# Mutational analysis of an antibody Fv designed against heterocyst ferredoxin

The target is heterocyst ferredoxin from *Nostoc* sp.: ASYQVRLINKKQDIDTTIEIDEETTILDGAEENGIELPFSCHSGSCSSCVGKVVEGEVDQSDQIFLDDEQMGKGFALLCVTYPRSNCTIKTHQEPYLA

The starting binder is an antibody Fv: VH: QVQLQESGPGLVKPSETLSLTCTVSGFSVSEYLWHWVRQAPGKGLEWLGVIYYGGGTSYNTPFTSRLTISVDTSKNQFSLKLSSVTAADTAVYYCAREDQIAFDHWGQGTLVTVSS VL: EIVLTQSPDFQSVTPKEKVTITCRASQSIRKRVHWYQQKPDQSPKLLIKHASELASGIPSRFSGSGSGTDFTLTINSLEAEDAATYYCQQSKSLSLTFGQGTKLEIK

Here is the predicted structure of the unmutated complex.
């Protein structure tokens, strides 16, 4: 299944909805649609790609950097995050990691 | 110390609206994901819906026409309204918190009986 | 909708024995299954998340395994306090669903 993923960030002038397959990461889906997002490791072991889920469901089972509290508050490593519903995600959220 | 507490009328007449509130302490209701789950007497658990960080909702398919979940950030509460109830809606209603993974905190539950 | 079928529905068990409960999904849910314990007149309590990850504060006699469609909750050396109903839950797709439950009673 494919989902509508809205990527938003006011400072970066991003408010774009793209279609991402459930087996495609948010980062890869953004790149495939010409939206450049920050990354470093691609493996879920660093925080460069972090976003914050605002609406919907995601799966980031492969991440190993964020703690339970950060995940509970909506933070997600977009390089290893897959959509599981239509969702809205704030990008460029590394500065807001507690 | 996250605590969730359901409140509302325990008796609702058929065709009326069931209305419940979950009061959250220990965290802002604007953080985490908040769910309603119910359990008819002697039966299993049934997911009703979720409200997301930004106030959007998703509902279990049979309830999409009758269910509203909303949030009141000033009171740190989220609420359930289920319209046009019948005896089949008699259940214990739970509010629950999700941390993106699973329901890690649950309220104690409140029984709502639908009866004339 | 993803249907979760638990087995058995009911089991009478002896303390100290190993207990296995299964959950089968109608389609692959990878590892997006979670297990809950519900004692009589109490709220559900999270035991296992992501098929095998023990939740905070849960005794190590509980474990989970599986991937895809077949999942198992194991209680190694059952204690009397483990008498409860156990539910699996999937979070792969909306609508979220639970298994029908497995009730464990002590002989």
């Amino acid at each position: 299944a494919s989902y509508q993923v809205r990527l938003i960030n006011k400072k970066q002038d991003i408010d774009t909805t793209i279609e991402i397959d459930e087996e495609t990461t948010i980062l890869d889906g953004a790149e495939e649609n010409g939206i450049e997002l920050p990354f470093s490791c691609h493996s879920g072991s660093c925080s460069s790609c972090v976003g914050k889920v605002v609406e919907g469901e995601v799966d980031q089972s492969d991440q190993i950097f964020l703690d339970d509290e950060q995940m509970g508050k909506g933070f997600a490593l977009l390089c290893v995050t897959y959509p599981r519903s239509n969702c809205t995600i704030k990008t460029h959220q590394e500065p807001y990691l507690a | 110390q996250v605590q969730l507490q359901e409140s509302g009328p325990g008796l609702v007449k058929p065709s009326e609206t069931l209305s419940l509130t979950c009061t959250v302490s220990g965290f802002s209701v604007s953080e985490y994901l908040w769910h309603w789950v119910r359990q008819a007497p002697g039966k299993g658990l049934e997911w009703l819906g979720v409200i997301y960080y930004g106030g959007g909702t998703s509902y279990n398919t049979p309830f999409t026409s009758r269910l509203t979940i909303s949030v009141d950030t000033s009171k740190n509460q989220f609420s359930l309204k289920l319209s046009s109830v019948t005896a089949a809606d008699t259940a214990v209603y739970y509010c629950a918190r999700e941390d993106q993974i699973a329901f890690d905190h649950w309220g104690q539950g409140t029984l709502v009986t639908v009866s004339s | 909708e993803i249907v979760l079928t638990q087995s058995p529905d009911f089991q009478s068990v002896t303390p100290k024995e190993k207990v296995t409960i299964t959950c089968r999904a109608s389609q692959s849910i990878r590892k997006r299954v979670h297990w809950y314990q519900q004692k009589p007149d109490q709220s559900p309590k999270l035991l296992i998340k992501h098929a095998s990850e023990l939740a905070s504060g849960i005794p190590s006699r509980f474990s989970g395994s599986g991937s895809g469609t077949d999942f198992t909750l194991t209680i190694n050396s059952l204690e009397a306090e483990d008498a409860a109903t156990y539910y699996c839950q999937q979070s792969k797709s909306l609508s979220l669903t639970f298994g029908q439950g497995t009730k464990l009673e002590i002989k």

The site examined spans the target's Lys52–Asp62 strand and loop and the Asp68–Gly74 helical region, together with Glu22, Glu23, Arg84 and Ser85. Numbering is sequential along each chain. Every structure and outcome described here is a computed prediction, plausible but not experimentally verified.

Each variant is compared with the template, the best design so far. The first template is the starting Fv, which has no reliable placement on the target.

## Variant 1

Heavy-chain Gly54→Arg, in CDR-H2, is predicted to make no difference. Despite the added positive charge against an acidic target, the placement remains uncertain.

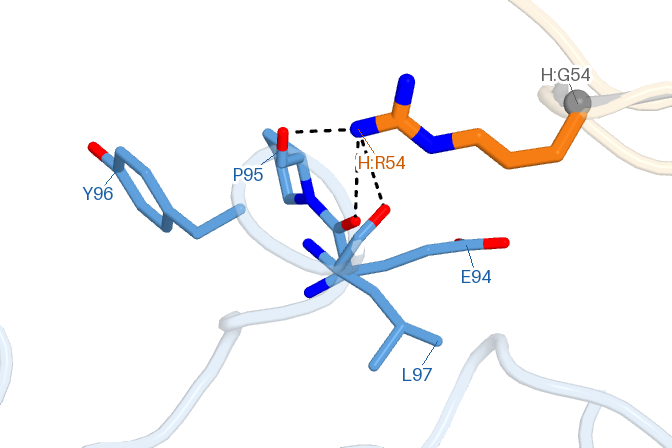
Heavy-chain Gly54→Arg (old residue gray, new orange) is shown with target Glu94–Leu97 (blue), the old binder overlaid on the new pose. Here and below, any dashes link polar atoms that lie close in one sampled model; a bond that most other predictions lack is treated as absent in the text.

## Variant 2

Heavy-chain Phe27→Tyr/Asp99→Asn fares as poorly as the template in silico. Adding a hydroxyl to CDR-H1 and removing a charge from CDR-H3 yields no dependable interface.

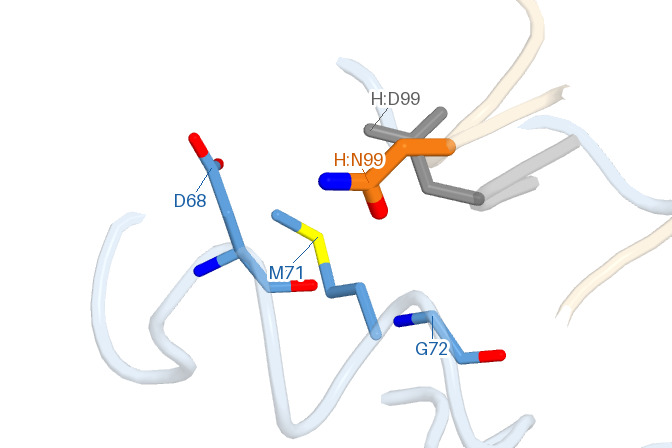
Heavy-chain Asp99→Asn is shown with target Asp68, Met71 and Gly72.

## Variant 3

Heavy-chain Tyr53→Arg/Asp99→Asn brings no predicted improvement. CDR-H2 gains a cation and CDR-H3 loses an acid, but the Fv's position stays unresolved.

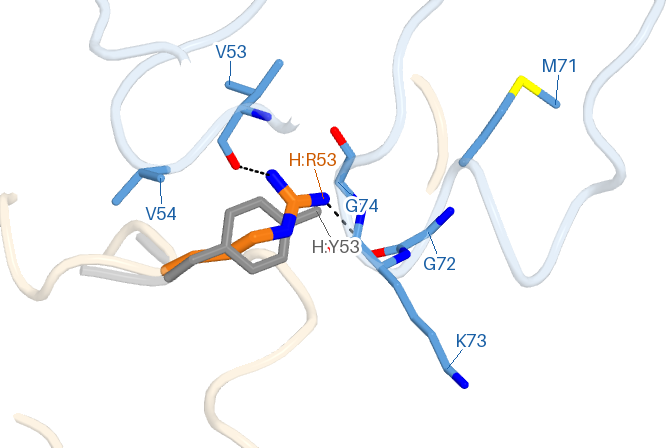
Heavy-chain Tyr53→Arg is shown with target Val53, Val54 and Met71–Gly74.

## Variant 4

Heavy-chain Tyr53→Arg/light-chain Ser93→Arg leaves the prediction equally poor. New arginines in CDR-H2 and CDR-L3 do not suffice to define a complex.

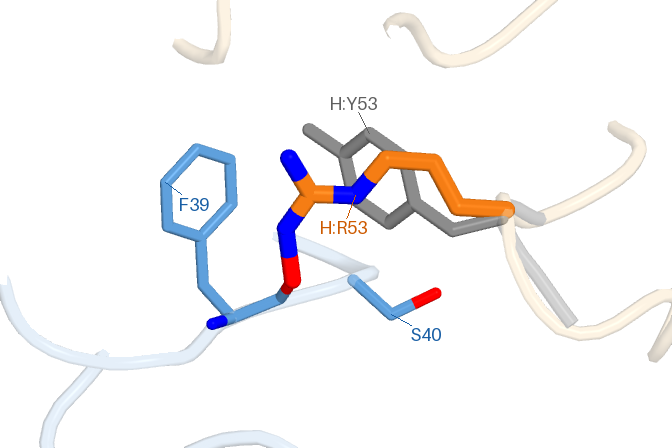
Heavy-chain Tyr53→Arg appears with target Phe39 and Ser40, the old binder overlaid on the new pose.

## Variant 5

Heavy-chain Tyr53→Arg/light-chain Arg32→Glu is neutral in silico. With a cation added to CDR-H2 and a charge reversed in CDR-L1, there are still no trustworthy contacts. The starting Fv remains the template.

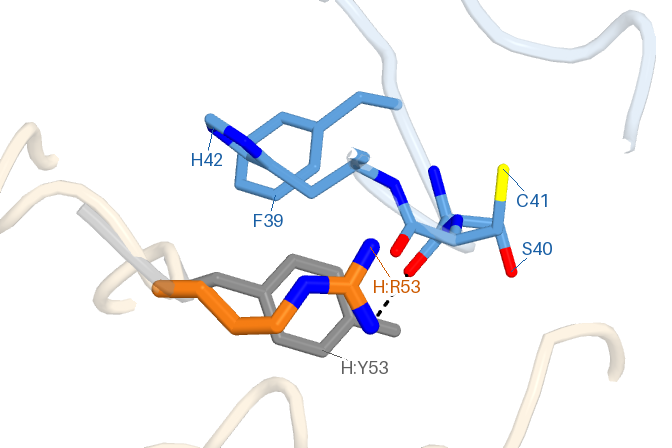
Heavy-chain Tyr53→Arg appears with target Phe39–His42, the old binder overlaid on the new pose.

## Variant 6

Heavy-chain Glu98→Asn/light-chain Arg32→Asn is predicted to be helpful and becomes the template. The Fv now adopts a credible pose, in which light-chain Asn32 hydrogen-bonds to target Asp59. Heavy-chain Asn98, in CDR-H3, makes no consistent target contact. Both mutations replace a charged side chain with a shorter, neutral amide, and either may account for the gain.

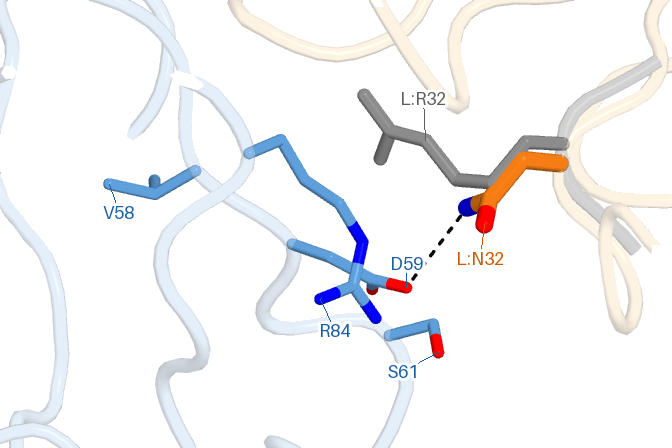
Light-chain Arg32→Asn is shown with target Val58, Asp59, Ser61 and Arg84.

## Variant 7

Heavy-chain Val29→Ile/Asp99→Ser underperforms in silico and is discarded. In the template, Val29 of CDR-H1 has no stable target contact, while Asp99 lies close to the like-charged target Asp68. Serine should relieve that repulsion, yet the pose becomes unreliable, leaving no contacts to show which mutation is responsible.

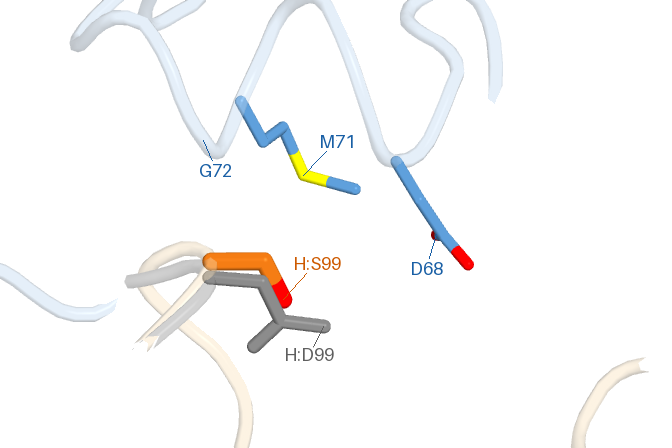
Heavy-chain Asp99→Ser is shown with target Asp68, Met71 and Gly72.

## Variant 8

Heavy-chain Leu33→Asn with light-chain Asn32→Asp/Ser93→Arg far outperforms the template in silico and replaces it. Light-chain Asp32 trades the hydrogen bond to target Asp59 for a salt bridge with target Arg84, although the two aspartates remain close. Light-chain Arg93 forms a salt bridge with target Glu22, whereas serine only grazed Arg84.

Heavy-chain residue 33, in CDR-H1, loses a marginal contact with target Gly72, and heavy-chain Tyr53 shifts from target Gly72–Gly74 toward Lys52. The new charge pairs plausibly drive the gain, but no mutation is tested alone.

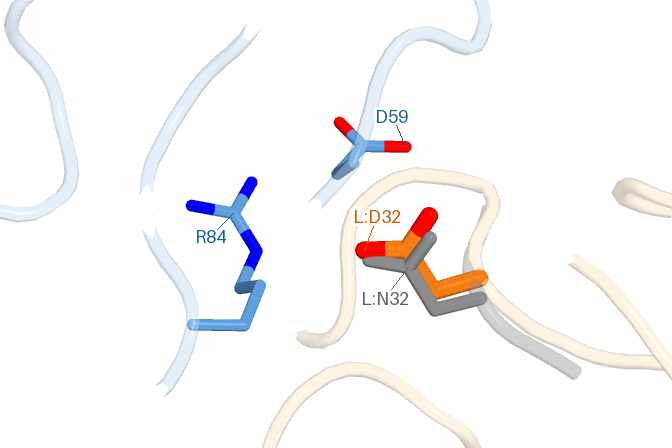
Light-chain Asn32→Asp is shown with target Asp59 and Arg84.

## Variant 9

Heavy-chain Tyr53→Pro with light-chain Asp32→Arg/Lys92→Arg is predicted to be harmful and is not retained. Tyrosine rested against target Lys52 and Val54, while proline merely brushes Val54. Light-chain Arg32 gives up the salt bridge with target Arg84 for one with Asp59 and a hydrogen bond to the Val58 backbone.

In CDR-L3, Arg92 pairs with target Glu22 and Glu23 and still packs against Arg84, but brings like charge close to it. Lost aromatic packing and poorer electrostatics around Arg84 may outweigh the new bonds.

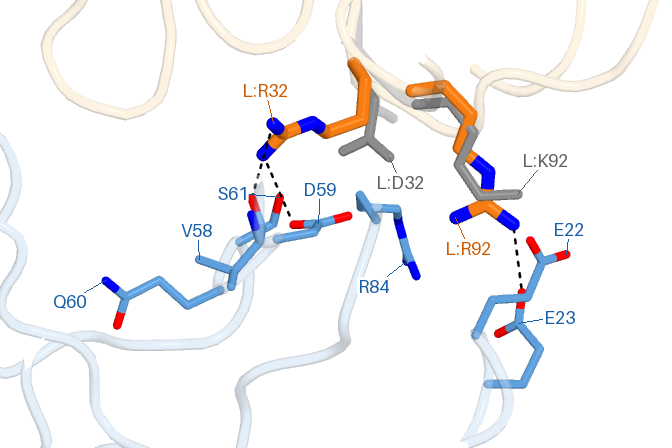
Light-chain Asp32→Arg/Lys92→Arg is shown with target Glu22, Glu23, Val58–Ser61 and Arg84.

## Variant 10

Heavy-chain Tyr53→Arg/Asp99→Asn outperforms the template by a wide margin in silico and is carried forward. Where tyrosine lay against target Lys52 and Val54, arginine packs against Val54 and Lys73 and hydrogen-bonds to the backbone of Val53, Gly72 and Lys73. Heavy-chain Asn99 replaces a like-charge encounter with target Asp68 with hydrogen bonds to the backbone of Asp68 and Gly72.

Both new side chains carry donors suited to exposed carbonyls. The same pair achieves nothing in variant 3, so its benefit appears to depend on the mutations adopted since.

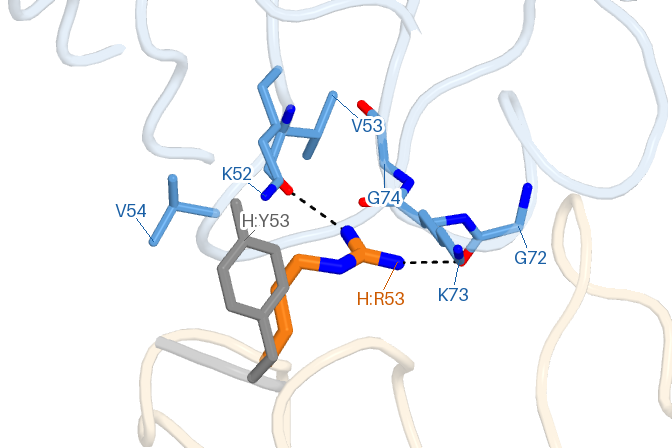
Heavy-chain Tyr53→Arg is shown with target Lys52–Val54 and Gly72–Gly74.

## Variant 11

Heavy-chain Phe27→Leu/Arg53→Val with light-chain Lys92→Gln is predicted to be harmless but offers no advantage, so the template stands. Leucine loses the phenylalanine's packing against target Lys73, and valine forfeits the arginine's backbone hydrogen bonds. Glutamine stays against target Arg84 but lacks the lysine's salt bridge to Glu22.

New bonds from heavy-chain Tyr32 and Arg97 to target Glu69, and from heavy-chain Tyr52 to target Glu57, may compensate. Heavy-chain Arg53 thus appears replaceable in this combination.

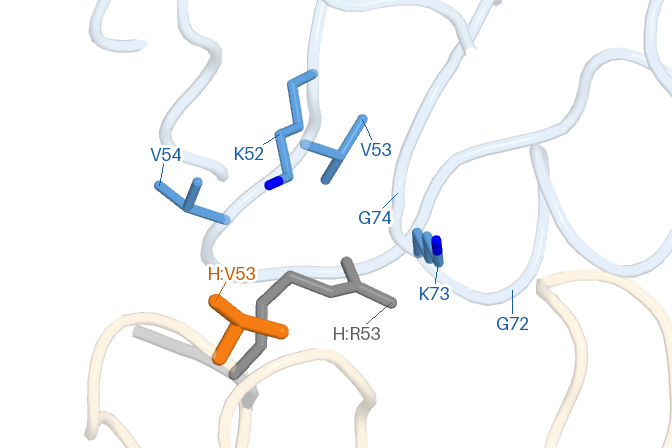
Heavy-chain Arg53→Val is shown with target Lys52–Val54 and Gly72–Gly74.

## Variant 12

Heavy-chain Gln100→His/light-chain Lys92→Arg underperforms in silico and is set aside. In CDR-H3, histidine preserves the hydrogen bond to target Gln60 and the packing against Met71, but not the bond to the Met71 backbone. Light-chain Arg92 pairs with target Asp59 instead of Glu22 and places its charge near Arg84. Heavy-chain Glu31 also loses its salt bridge to target Lys73. Any of these changes could contribute.

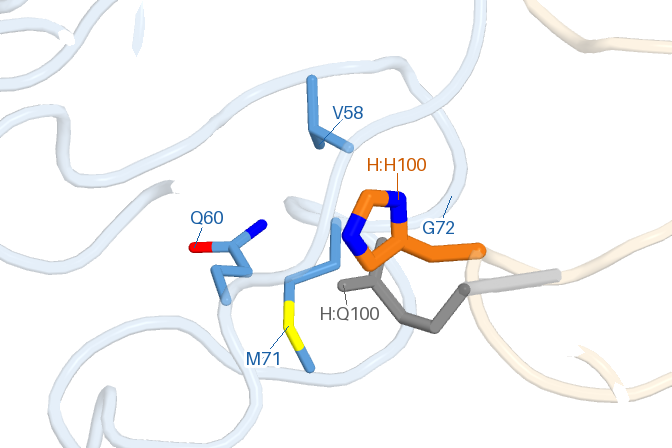
Heavy-chain Gln100→His is shown with target Val58, Gln60, Met71 and Gly72.

## Variant 13

Heavy-chain Tyr32→Ser/Gly56→Tyr is predicted to be harmful, leaving the template unchanged. In CDR-H1, serine hydrogen-bonds to the target Gly72 backbone but sacrifices the ring's packing against Gly72 and Lys73. Heavy-chain Glu31 and Arg53 also stop packing against that lysine. Since heavy-chain residue 56 keeps its backbone bond to target Glu55, the loosening around Lys73 seems the likelier cause, despite new salt bridges elsewhere.

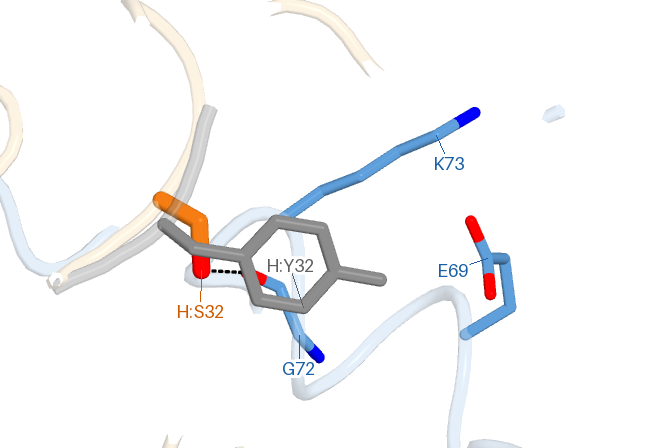
Heavy-chain Tyr32→Ser is shown with target Glu69, Gly72 and Lys73.

## Variant 14

Heavy-chain Tyr52→His with light-chain Lys31→Asn/Lys92→Trp underperforms in silico and is dropped. In CDR-H2, histidine hydrogen-bonds to target Gly56 and Glu57 but no longer packs against Glu57. Light-chain Asn31 exchanges a salt bridge with target Asp62 for a hydrogen bond to Ser61. Light-chain Trp92 lies against target Glu22 and Arg84, with a hydrogen bond replacing the Glu22 salt bridge. Neutral donors may complement these acids less well than lysines, although variant 11 tolerates losing light-chain Lys92.

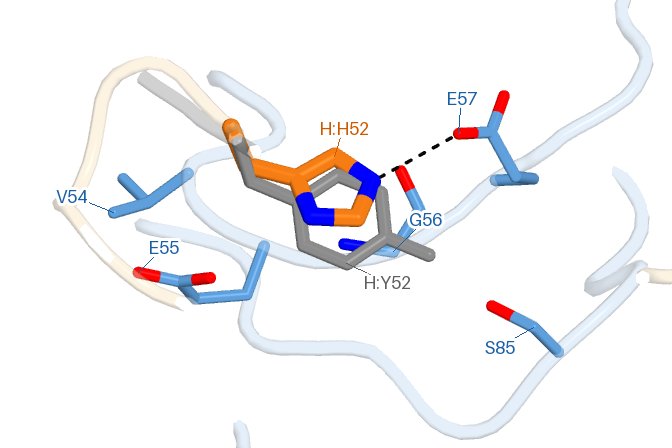
Heavy-chain Tyr52→His is shown with target Val54–Glu57 and Ser85.

## Variant 15

Heavy-chain Asn98→Gly is predicted to be slightly helpful and enters the template. The asparagine's hydrogen bond to target Glu57 disappears, and glycine makes no persistent contact, while heavy-chain Arg53 gains packing against target Gly74. Removing the side chain may let the loops settle, but the contacts do not clearly explain the small gain.

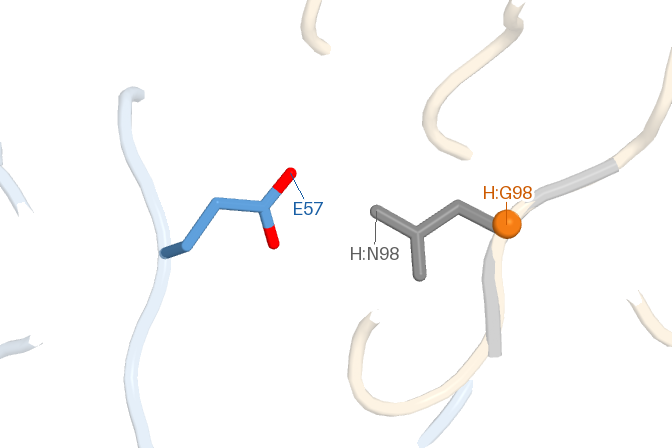
Heavy-chain Asn98→Gly is shown with target Glu57.

## Variant 16

Heavy-chain Tyr52→Lys/light-chain Leu94→Ser severely underperforms in silico and is rejected. In the template, the tyrosine lies along target Glu55–Glu57 and the CDR-L3 leucine against target Ser85; the variant can no longer be placed reliably. Lysine might seem suited to those glutamates, but the result suggests that packing at one or both positions matters more.

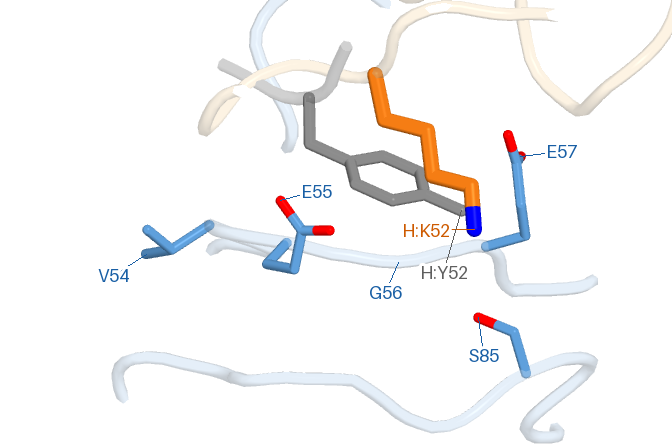
Heavy-chain Tyr52→Lys is shown with target Val54–Glu57 and Ser85.

## The resulting design

Variant 15 is the best design overall: VH: QVQLQESGPGLVKPSETLSLTCTVSGFSVSEYNWHWVRQAPGKGLEWLGVIYRGGGTSYNTPFTSRLTISVDTSKNQFSLKLSSVTAADTAVYYCARGNQIAFDHWGQGTLVTVSS VL: EIVLTQSPDFQSVTPKEKVTITCRASQSIRKDVHWYQQKPDQSPKLLIKHASELASGIPSRFSGSGSGTDFTLTINSLEAEDAATYYCQQSKRLSLTFGQGTKLEIK

It carries heavy-chain Leu33→Asn/Tyr53→Arg/Glu98→Gly/Asp99→Asn and light-chain Arg32→Asp/Ser93→Arg. It far outperforms the starting Fv in silico, with a confidently predicted interface.

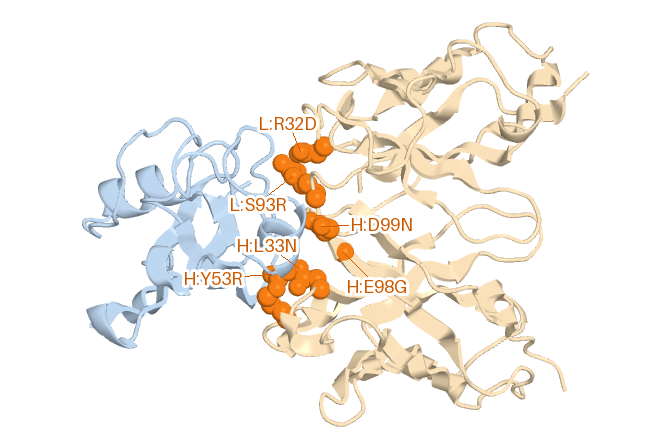
The final complex shows the target in pale blue and the binder in pale orange, with side chains that differ from the start as orange spheres.

## What the target asks of a binder

On the heavy chain, the predictions favor hydrogen-bond donors facing the target's backbone: a neutral amide at position 99 near target Asp68 and Gly72 and, less strictly, arginine at 53. They also favor tyrosines at 32 and 52, covering target Gly72–Lys73 and Glu55–Glu57 respectively. Heavy-chain glycines 54–56 supply backbone hydrogen bonds, Gln100 rests against target Met71, and glycine is slightly preferred to asparagine at 98.

On the light chain, the predictions favor locally matched charges: aspartate at 32 for target Arg84, and basic residues at 30, 92 and 93 for target Glu22 and Glu23. Light-chain Leu94 adds packing against target Ser85.

The predictions argue against relying on added positive charge alone, placing arginine at light-chain 92, or exchanging heavy-chain Tyr32, Tyr52 or light-chain Leu94 for smaller polar or charged residues. These positional cautions come from combined mutations, so the contribution of each remains an inference.